Engineer: The target is a DUF1330 domain-containing protein from Hyphomicrobiales. Its site spans strands, neighbouring loops and a helix bearing arginines. The binder is an 89-residue minibinder.

Target: MGQMGSVSAHPAPLETAGHPMNPIEITLQALDAAERALPPGQPVYMLNLLRYRAHARYEDGFDATPCSGREALHERYRPAFRRLAAGQPLVRMFSGPVLASLVGPQGERWDEAALNEYGDFATFRSIVDTETYRREAAPHRHAALEDFRLFALVKAM

Starting binder: MSALLRLILRRTAKHSYALAKHFAQIAADFAAEFIKEHGGGEENLEEFLDALQDKGILSDEEVDEIRKDILENGGIDATLKDLQEFVAQ

Here is the predicted structure of the unmutated complex.
Amino acid sequence: MGQMGSVSAHPAPLETAGHPMNPIEITLQALDAAERALPPGQPVYMLNLLRYRAHARYEDGFDATPCSGREALHERYRPAFRRLAAGQPLVRMFSGPVLASLVGPQGERWDEAALNEYGDFATFRSIVDTETYRREAAPHRHAALEDFRLFALVKAM
Amino acid sequence: MSALLRLILRRTAKHSYALAKHFAQIAADFAAEFIKEHGGGEENLEEFLDALQDKGILSDEEVDEIRKDILENGGIDATLKDLQEFVAQ
């Protein structure tokens, strides 16, 4: 249910789906809360923490050839996102593998981190809060990731 | 005006002039670092364009316009100069 639309008004945890649901969806409630919390009209920095599935897991009926989770994110999700973000002010500031955890809860593991700058939060929302994103990009990100964190930051004054 | 600067202005058209200068500075810093590492010659143009796409500065649809401008109008060096002049205003 909630897996189809991070912007859907009716997300539900899938306790009975055979897999515990790590939070990977961008929900409408989270988008609304971020919009209230962030100052308008200034750049926002989106910090991503990514943990990949060994094998990408698409929903039944999605027409995709098998690949690793990392391949699904890098070779399918990112090109789709880039296409949808065309014409918008954004830049990928860095990305890289996470090779060590120096401080964190026991067993916490991430594979990659990325920091992306957008012209403002409205720019980010205009890309991800769309039917086109839900149809063309989100399935690849959901198939790729075992776990995901997405934080919105602004530069300190 | 270089095609890359025109693209930045187009992307920031609904935003402040300060944002346009900010993204122009980002592009200028990247171009300067690229030139420092590789030189501004035509043999490295495709690598430059690929890097711009990877950073999200340039979409697939915009590549041909930017390539043509760079080839016809003084290379990556001329684009860098144009961006720096805009930022300095």

Analyst: Every structure and outcome here comes from computational prediction, not measurement.

Engineer: Take arginine in place of both binder His22, which hydrogen-bonds to target Glu117, and Phe23, which lies against target Pro89, Leu90, Val91, Glu117 and Gly119. Would that mature affinity?

Analyst: No, predicted affinity erodes. The mutant has no reliable placement on the target, so its contacts are unknown. Losing an aromatic ring over a largely nonpolar patch may contribute.

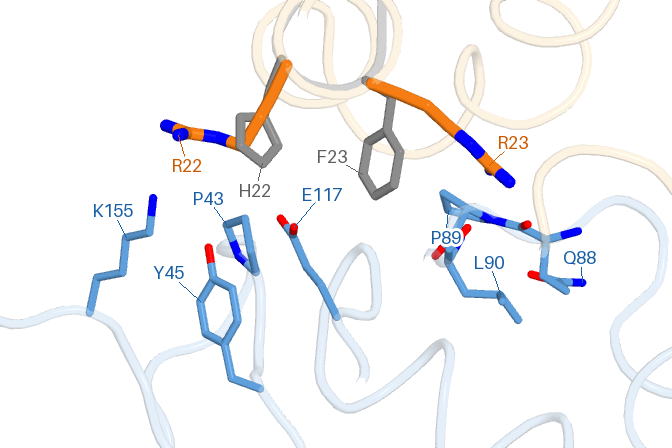
Arginine in place of His22 and Phe23, overlaid on the earlier pose near target Pro89 and Glu117, with old side chains gray, new ones orange and target residues blue. Dashes in these pictures mark polar contacts in a single prediction; the description keeps to bonds found in a majority of the models.

Engineer: Consider glutamate in place of His15, aspartate in place of Lys55 and tryptophan in place of Asp60. The originals respectively touch target Pro89, pair backbones with Arg92 and graze Arg82. Is affinity gained or lost?

Analyst: It is predicted to be lost. No dependable binding arrangement emerges, so contacts cannot tell us why.

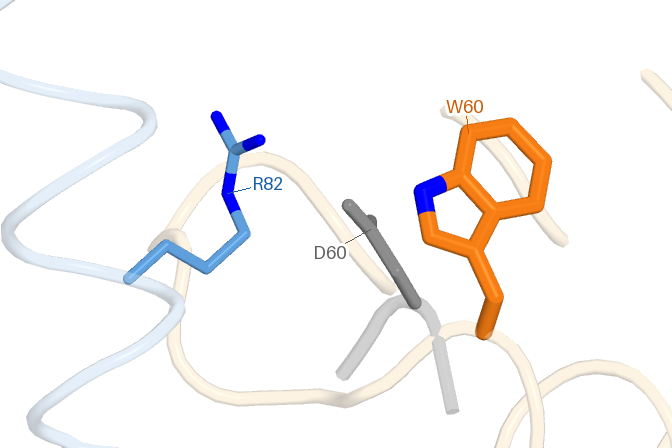
Tryptophan in place of Asp60, overlaid on the earlier pose near target Arg82.

Engineer: Are histidine in place of Arg11, lysine in place of His22 and asparagine in place of Gln53 tolerated? Arg11 lines the target's Gly87–Pro89 loop, hydrogen-bonding to its Gln88 backbone. His22 bonds to target Glu117, and Gln53's backbone to target Arg82.

Analyst: No, computed affinity falls. The binder's position is again uncertain, and the starting sequence remains the working design.

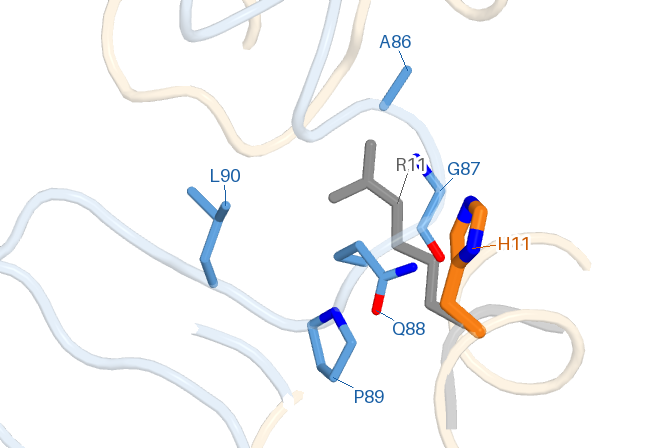
Histidine in place of Arg11, overlaid on the earlier pose near target Gly87, Gln88 and Pro89.

Engineer: What's the verdict on glutamine in place of Arg11 at that loop, valine in place of Gly56 and glutamate in place of Ile57? Gly56 grazes target Leu90, and Ile57 touches target Val91.

Analyst: Favourable: predicted binding improves greatly, making this the working design. Gln11 keeps the loop contact without the hydrogen bond, and Val56 only brushes target Leu90. Glu57 forms salt bridges with target Arg78 and Arg82. Those charges look complementary, but this mutant alone cannot assign credit.

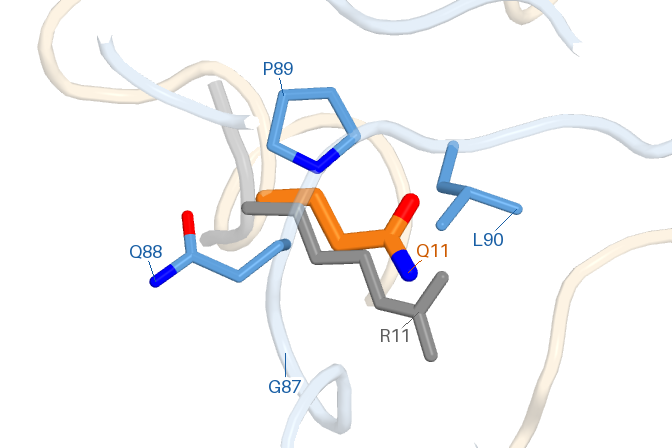
Glutamine in place of Arg11, beside target Gly87, Gln88 and Pro89.

Engineer: With tyrosine in place of His22, glutamate in place of Phe23 and glutamine in place of Glu57, is binding tightened or loosened? The first two originals contact target Glu117, and the third makes those salt bridges.

Analyst: Much loosened, by the look of the prediction, with no trustworthy pose. Glutamate may suit neither the target's nonpolar patch nor its negatively charged Glu117.

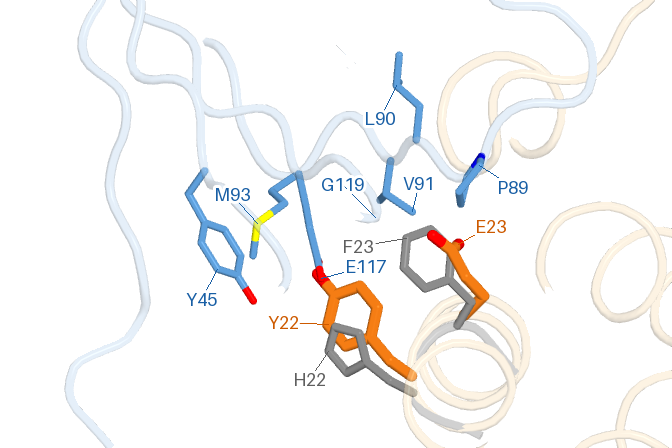
Glutamate in place of Phe23 and tyrosine in place of His22, overlaid on the earlier pose near target Val91 and Glu117.

Engineer: Would valine in place of Gln11, phenylalanine in place of Ile26 and leucine in place of Glu57 mature affinity? The originals meet the target's loop, Val91 and helix arginines, respectively.

Analyst: No, modelled affinity erodes sharply. Val11 loses target Gln88, while Phe26 still touches target Val91. Leu57 gives up the salt bridges and rests against target Phe81, Arg82, Leu90 and Arg92. Lost polar contacts or altered shape could be responsible.

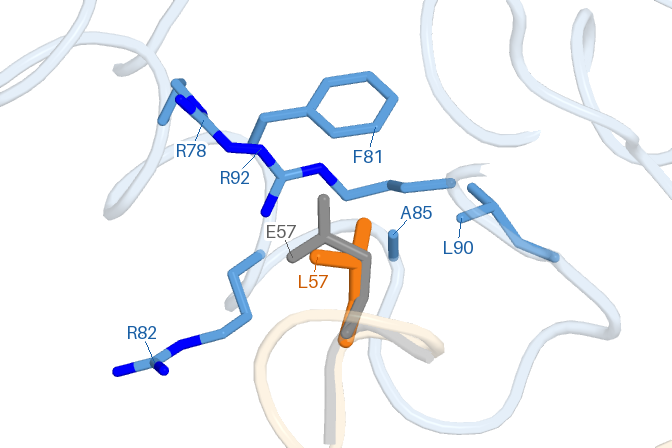
Leucine in place of Glu57, among target Arg78, Phe81, Arg82 and Leu90.

Engineer: Does restoring arginine in place of Gln11 at the loop, and isoleucine in place of the salt-bridging Glu57, gain or lose affinity?

Analyst: It gains a great deal of predicted affinity and becomes the working design. Arg11 recovers its hydrogen bond, and Ile57 nestles against target Phe81, Arg82 and Leu90, so the salt bridges appear dispensable. Only Val56 now differs from the start, which isolates its benefit. Its light contacts don't explain that; perhaps replacing flexible glycine steadies the neighbouring binder residues.

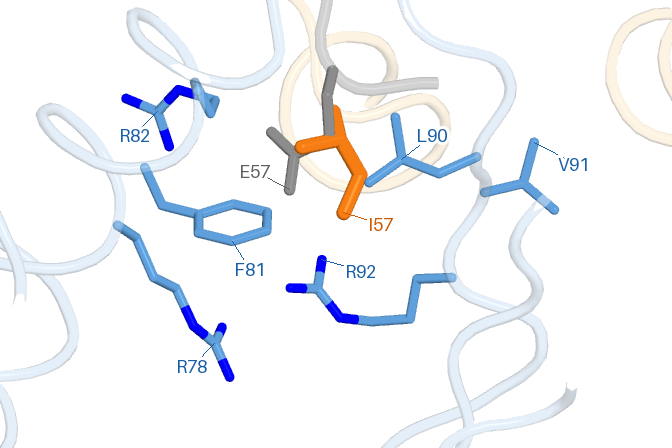
Isoleucine in place of Glu57, among target Phe81, Arg82 and Leu90.

Engineer: Are histidine in place of Phe23, isoleucine in place of Glu42 and phenylalanine in place of Val56 tolerated? Phe23 covers target Pro89–Val91 and Glu117, Glu42 has no steady partner, and Val56 skims target Leu90 and Val91.

Analyst: Yes, and predicted affinity even improves, so all three enter the working design. His23 hydrogen-bonds to target Glu117 while still touching Pro89 and Val91. Phe56 settles against target Val91, and Ile42 makes no lasting contact. The added bond and fuller packing may both help.

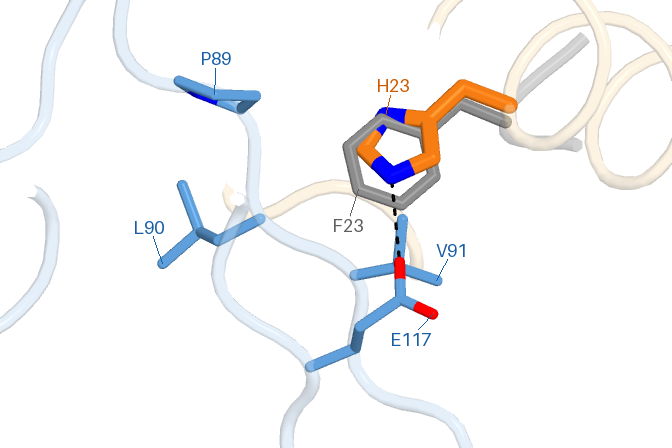
Histidine in place of Phe23, near target Pro89, Val91 and Glu117.

Engineer: What's the verdict on valine in place of Arg11, serine in place of Asp54 and valine in place of Glu62? Arg11 and Glu62 bond to the target backbone at Gln88 and Gly87. Asp54 holds target Arg92 through a salt bridge and a backbone hydrogen bond.

Analyst: Unfavourable, with far weaker binding expected. Both loop bonds and the salt bridge disappear, though Ser54 hydrogen-bonds to target Arg92. The combined polar losses probably matter.

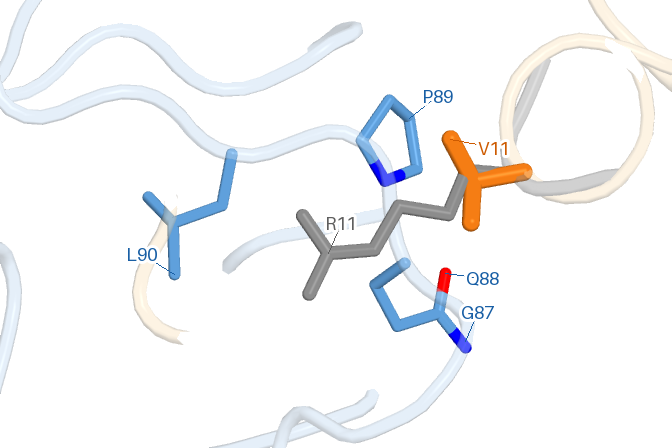
Valine in place of Arg11, beside target Gly87, Gln88 and Pro89.

Engineer: Take proline in place of Tyr17, which has no steady target contact, and phenylalanine in place of His23, which bonds to target Glu117. Tightened or loosened?

Analyst: Loosened, as modelled. Phe23 regains its broader packing but cannot make that hydrogen bond. Pro17 stays off the target, yet may distort its own helix, so either substitution could be the cause.

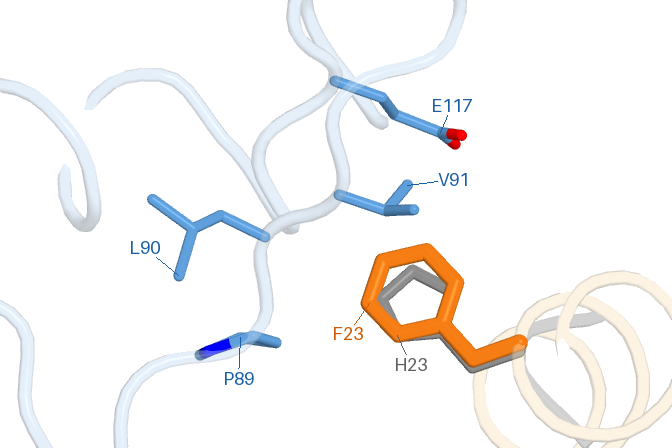
Phenylalanine in place of His23, near target Leu90, Val91 and Glu117.

Engineer: Would arginine in place of His22, glutamate in place of Asp77 and serine in place of Asp82 mature affinity? Of these, only His22 steadily contacts the target, at Glu117.

Analyst: No, computed affinity stays about flat, and the working design stands. Arg22 forms a salt bridge with target Glu117 but approaches the target's positive Lys155, so attraction and repulsion may cancel.

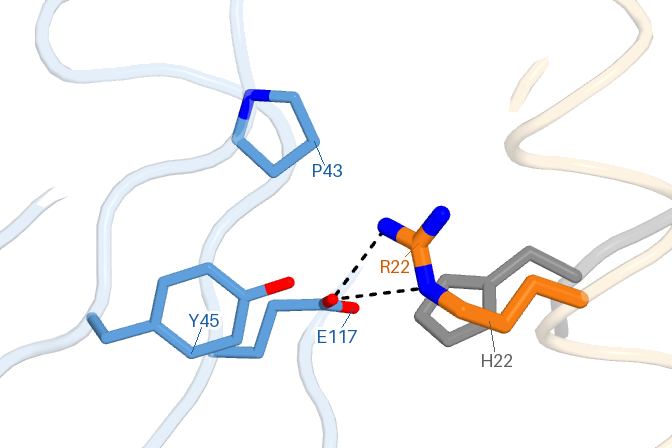
Arginine in place of His22, near target Pro43, Tyr45 and Glu117.

Engineer: Do tyrosine in place of Lys55 and methionine in place of Ile57 gain or lose affinity? Lys55 touches target Val91 and bonds twice to the Arg92 backbone. Ile57 sits among target Phe81, Arg82, Leu90 and Arg92.

Analyst: They lose much predicted affinity. Tyr55 keeps the backbone pairing but not the second bond, and binder Asp54 loses its backbone bond too. Met57 exchanges target Arg82 for Asn116. The segment may fit the target strand less well.

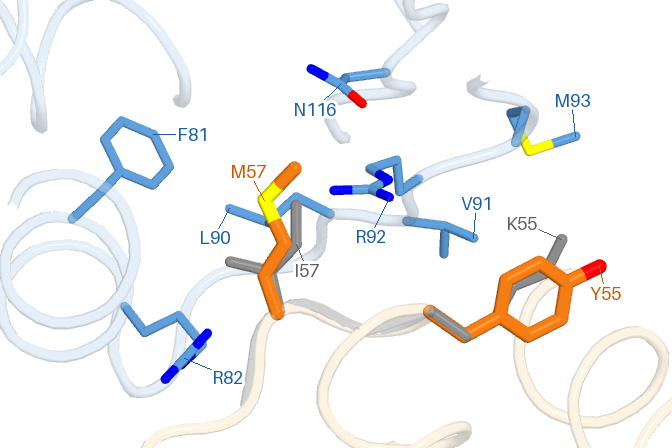
Methionine in place of Ile57 and tyrosine in place of Lys55, near target Phe81, Val91 and Arg92.

Engineer: Are lysine in place of His15, arginine in place of His23 and leucine in place of Ser59 tolerated? His15 touches target Pro89 and Gly119, His23 bonds to target Glu117, and Ser59 brushes target Arg82 and Ala86.

Analyst: No, modelled affinity drops steeply, although Lys15 and Arg23 form salt bridges with target Asp120 and Glu117. Binder Arg11 and Glu62 lose their loop bonds, and Ile57 leaves target Phe81. The longer side chains may displace more useful contacts.

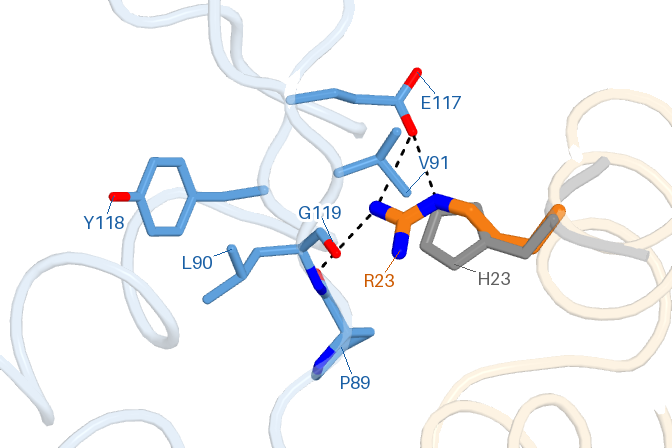
Arginine in place of His23, near target Pro89, Val91 and Glu117.

Engineer: What's the verdict on leucine in place of Arg11 and histidine in place of Glu62, the two residues bonded to the target loop's backbone?

Analyst: Unfavourable, with weaker predicted binding. Leu11 lies along the loop without a hydrogen bond, and His62 bonds to target Ala86 rather than Gly87. That may not repay the lost bonds.

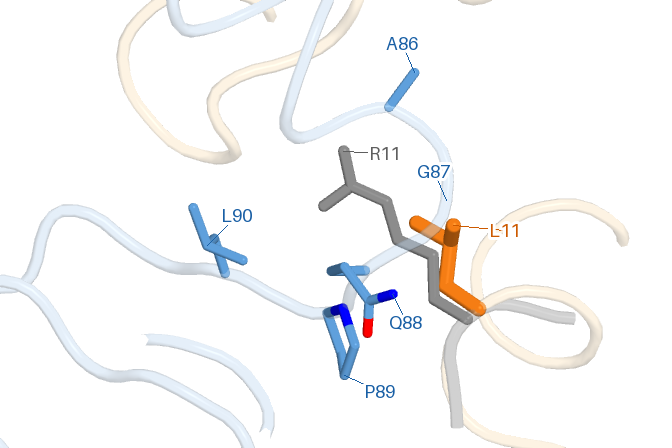
Leucine in place of Arg11, beside target Gly87, Gln88 and Pro89.

Engineer: With lysine in place of Leu19, which touches target Pro89, and aspartate in place of Glu62, bonded to target Gly87, is binding tightened or loosened?

Analyst: Greatly loosened, in the prediction. Lys19 trades its nonpolar contact for a bond to the target's Gly119 backbone. Asp62 has no steady contact, perhaps being too short to reach the loop.

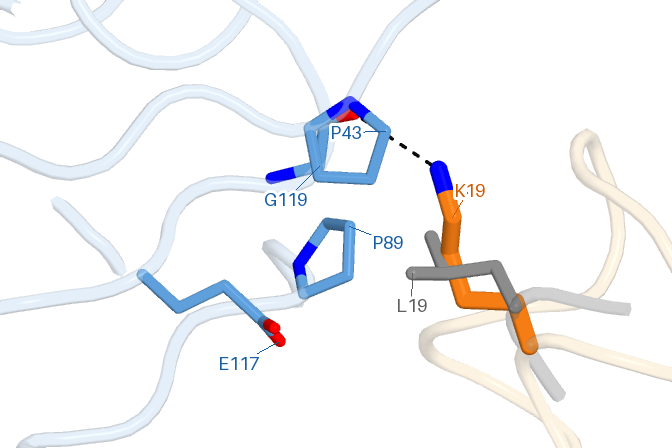
Lysine in place of Leu19, near target Pro89 and Gly119.

Engineer: Would glutamate in place of Asp54, asparagine in place of Asp60 and glutamine in place of Glu62 mature affinity? On the target, the originals respectively hold Arg92, graze Arg82 and bond to Gly87.

Analyst: No, expected affinity is roughly level, so the working design stays. Glu54 bridges target Arg78, Arg82 and Arg92, and Gln62 bonds to the target's Ala86 backbone. Extra salt bridges may add little where water competes for the charges.

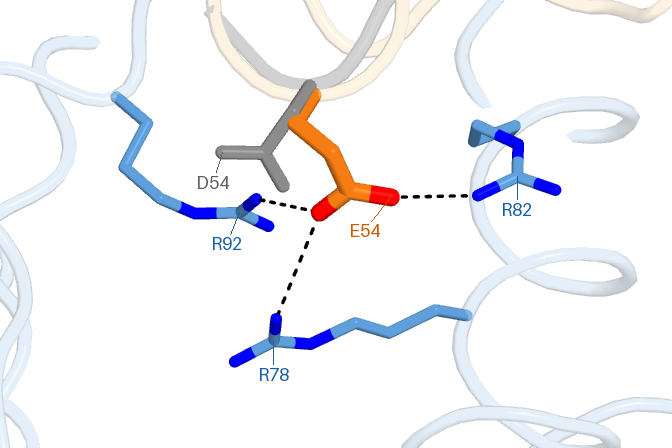
Glutamate in place of Asp54, among target Arg78, Arg82 and Arg92.

Engineer: Do serine in place of Arg11, bonded to target Gln88, and arginine in place of His22, bonded to target Glu117, gain or lose affinity?

Analyst: Neither, to judge by the prediction, and they are not kept. Arg22 again meets both target Glu117 and Lys155. Ser11 touches target Gln88 and Pro89 without the hydrogen bond, suggesting that bond is not essential.

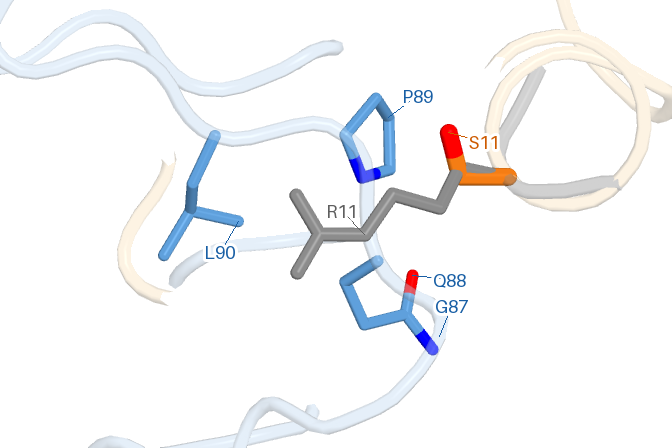
Serine in place of Arg11, beside target Gln88 and Pro89.

Engineer: Which design is best overall?

Analyst: The one with histidine in place of Phe23, isoleucine in place of Glu42 and phenylalanine in place of Gly56. It has a confidently modelled interface and is predicted to bind far better than the start.

Final binder: MSALLRLILRRTAKHSYALAKHHAQIAADFAAEFIKEHGGGIENLEEFLDALQDKFILSDEEVDEIRKDILENGGIDATLKDLQEFVAQ

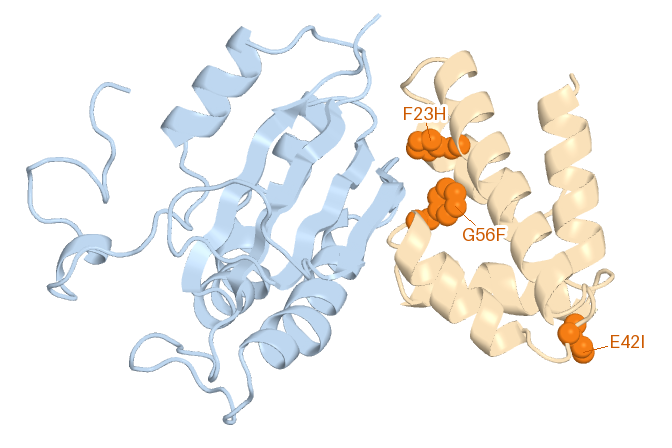
The final complex, with the target pale blue, the binder pale orange and side chains that differ from the start as orange spheres.

Engineer: What does this target want from a binder?

Analyst: The predictions favour a nonpolar side chain over glycine at binder position 56, the only isolated benefit. Around it, they favour Asp54 and Lys55 hydrogen-bonding to target Arg92, and Ile57 against target Phe81 and Leu90.

From grouped substitutions, they more tentatively favour histidine at binder position 23 facing target Glu117, leucine at 19 on target Pro89, and a polar side chain at 62 long enough to reach the target loop. Position 22 accepts histidine or arginine, and 11 appears to accept serine as well as arginine.

They lean against charged residues at binder position 23, valine or leucine at 11, leucine or methionine at 57, and proline at 17, though each comes with other substitutions. Nor do they favour adding salt bridges at the expense of close packing and backbone hydrogen bonds.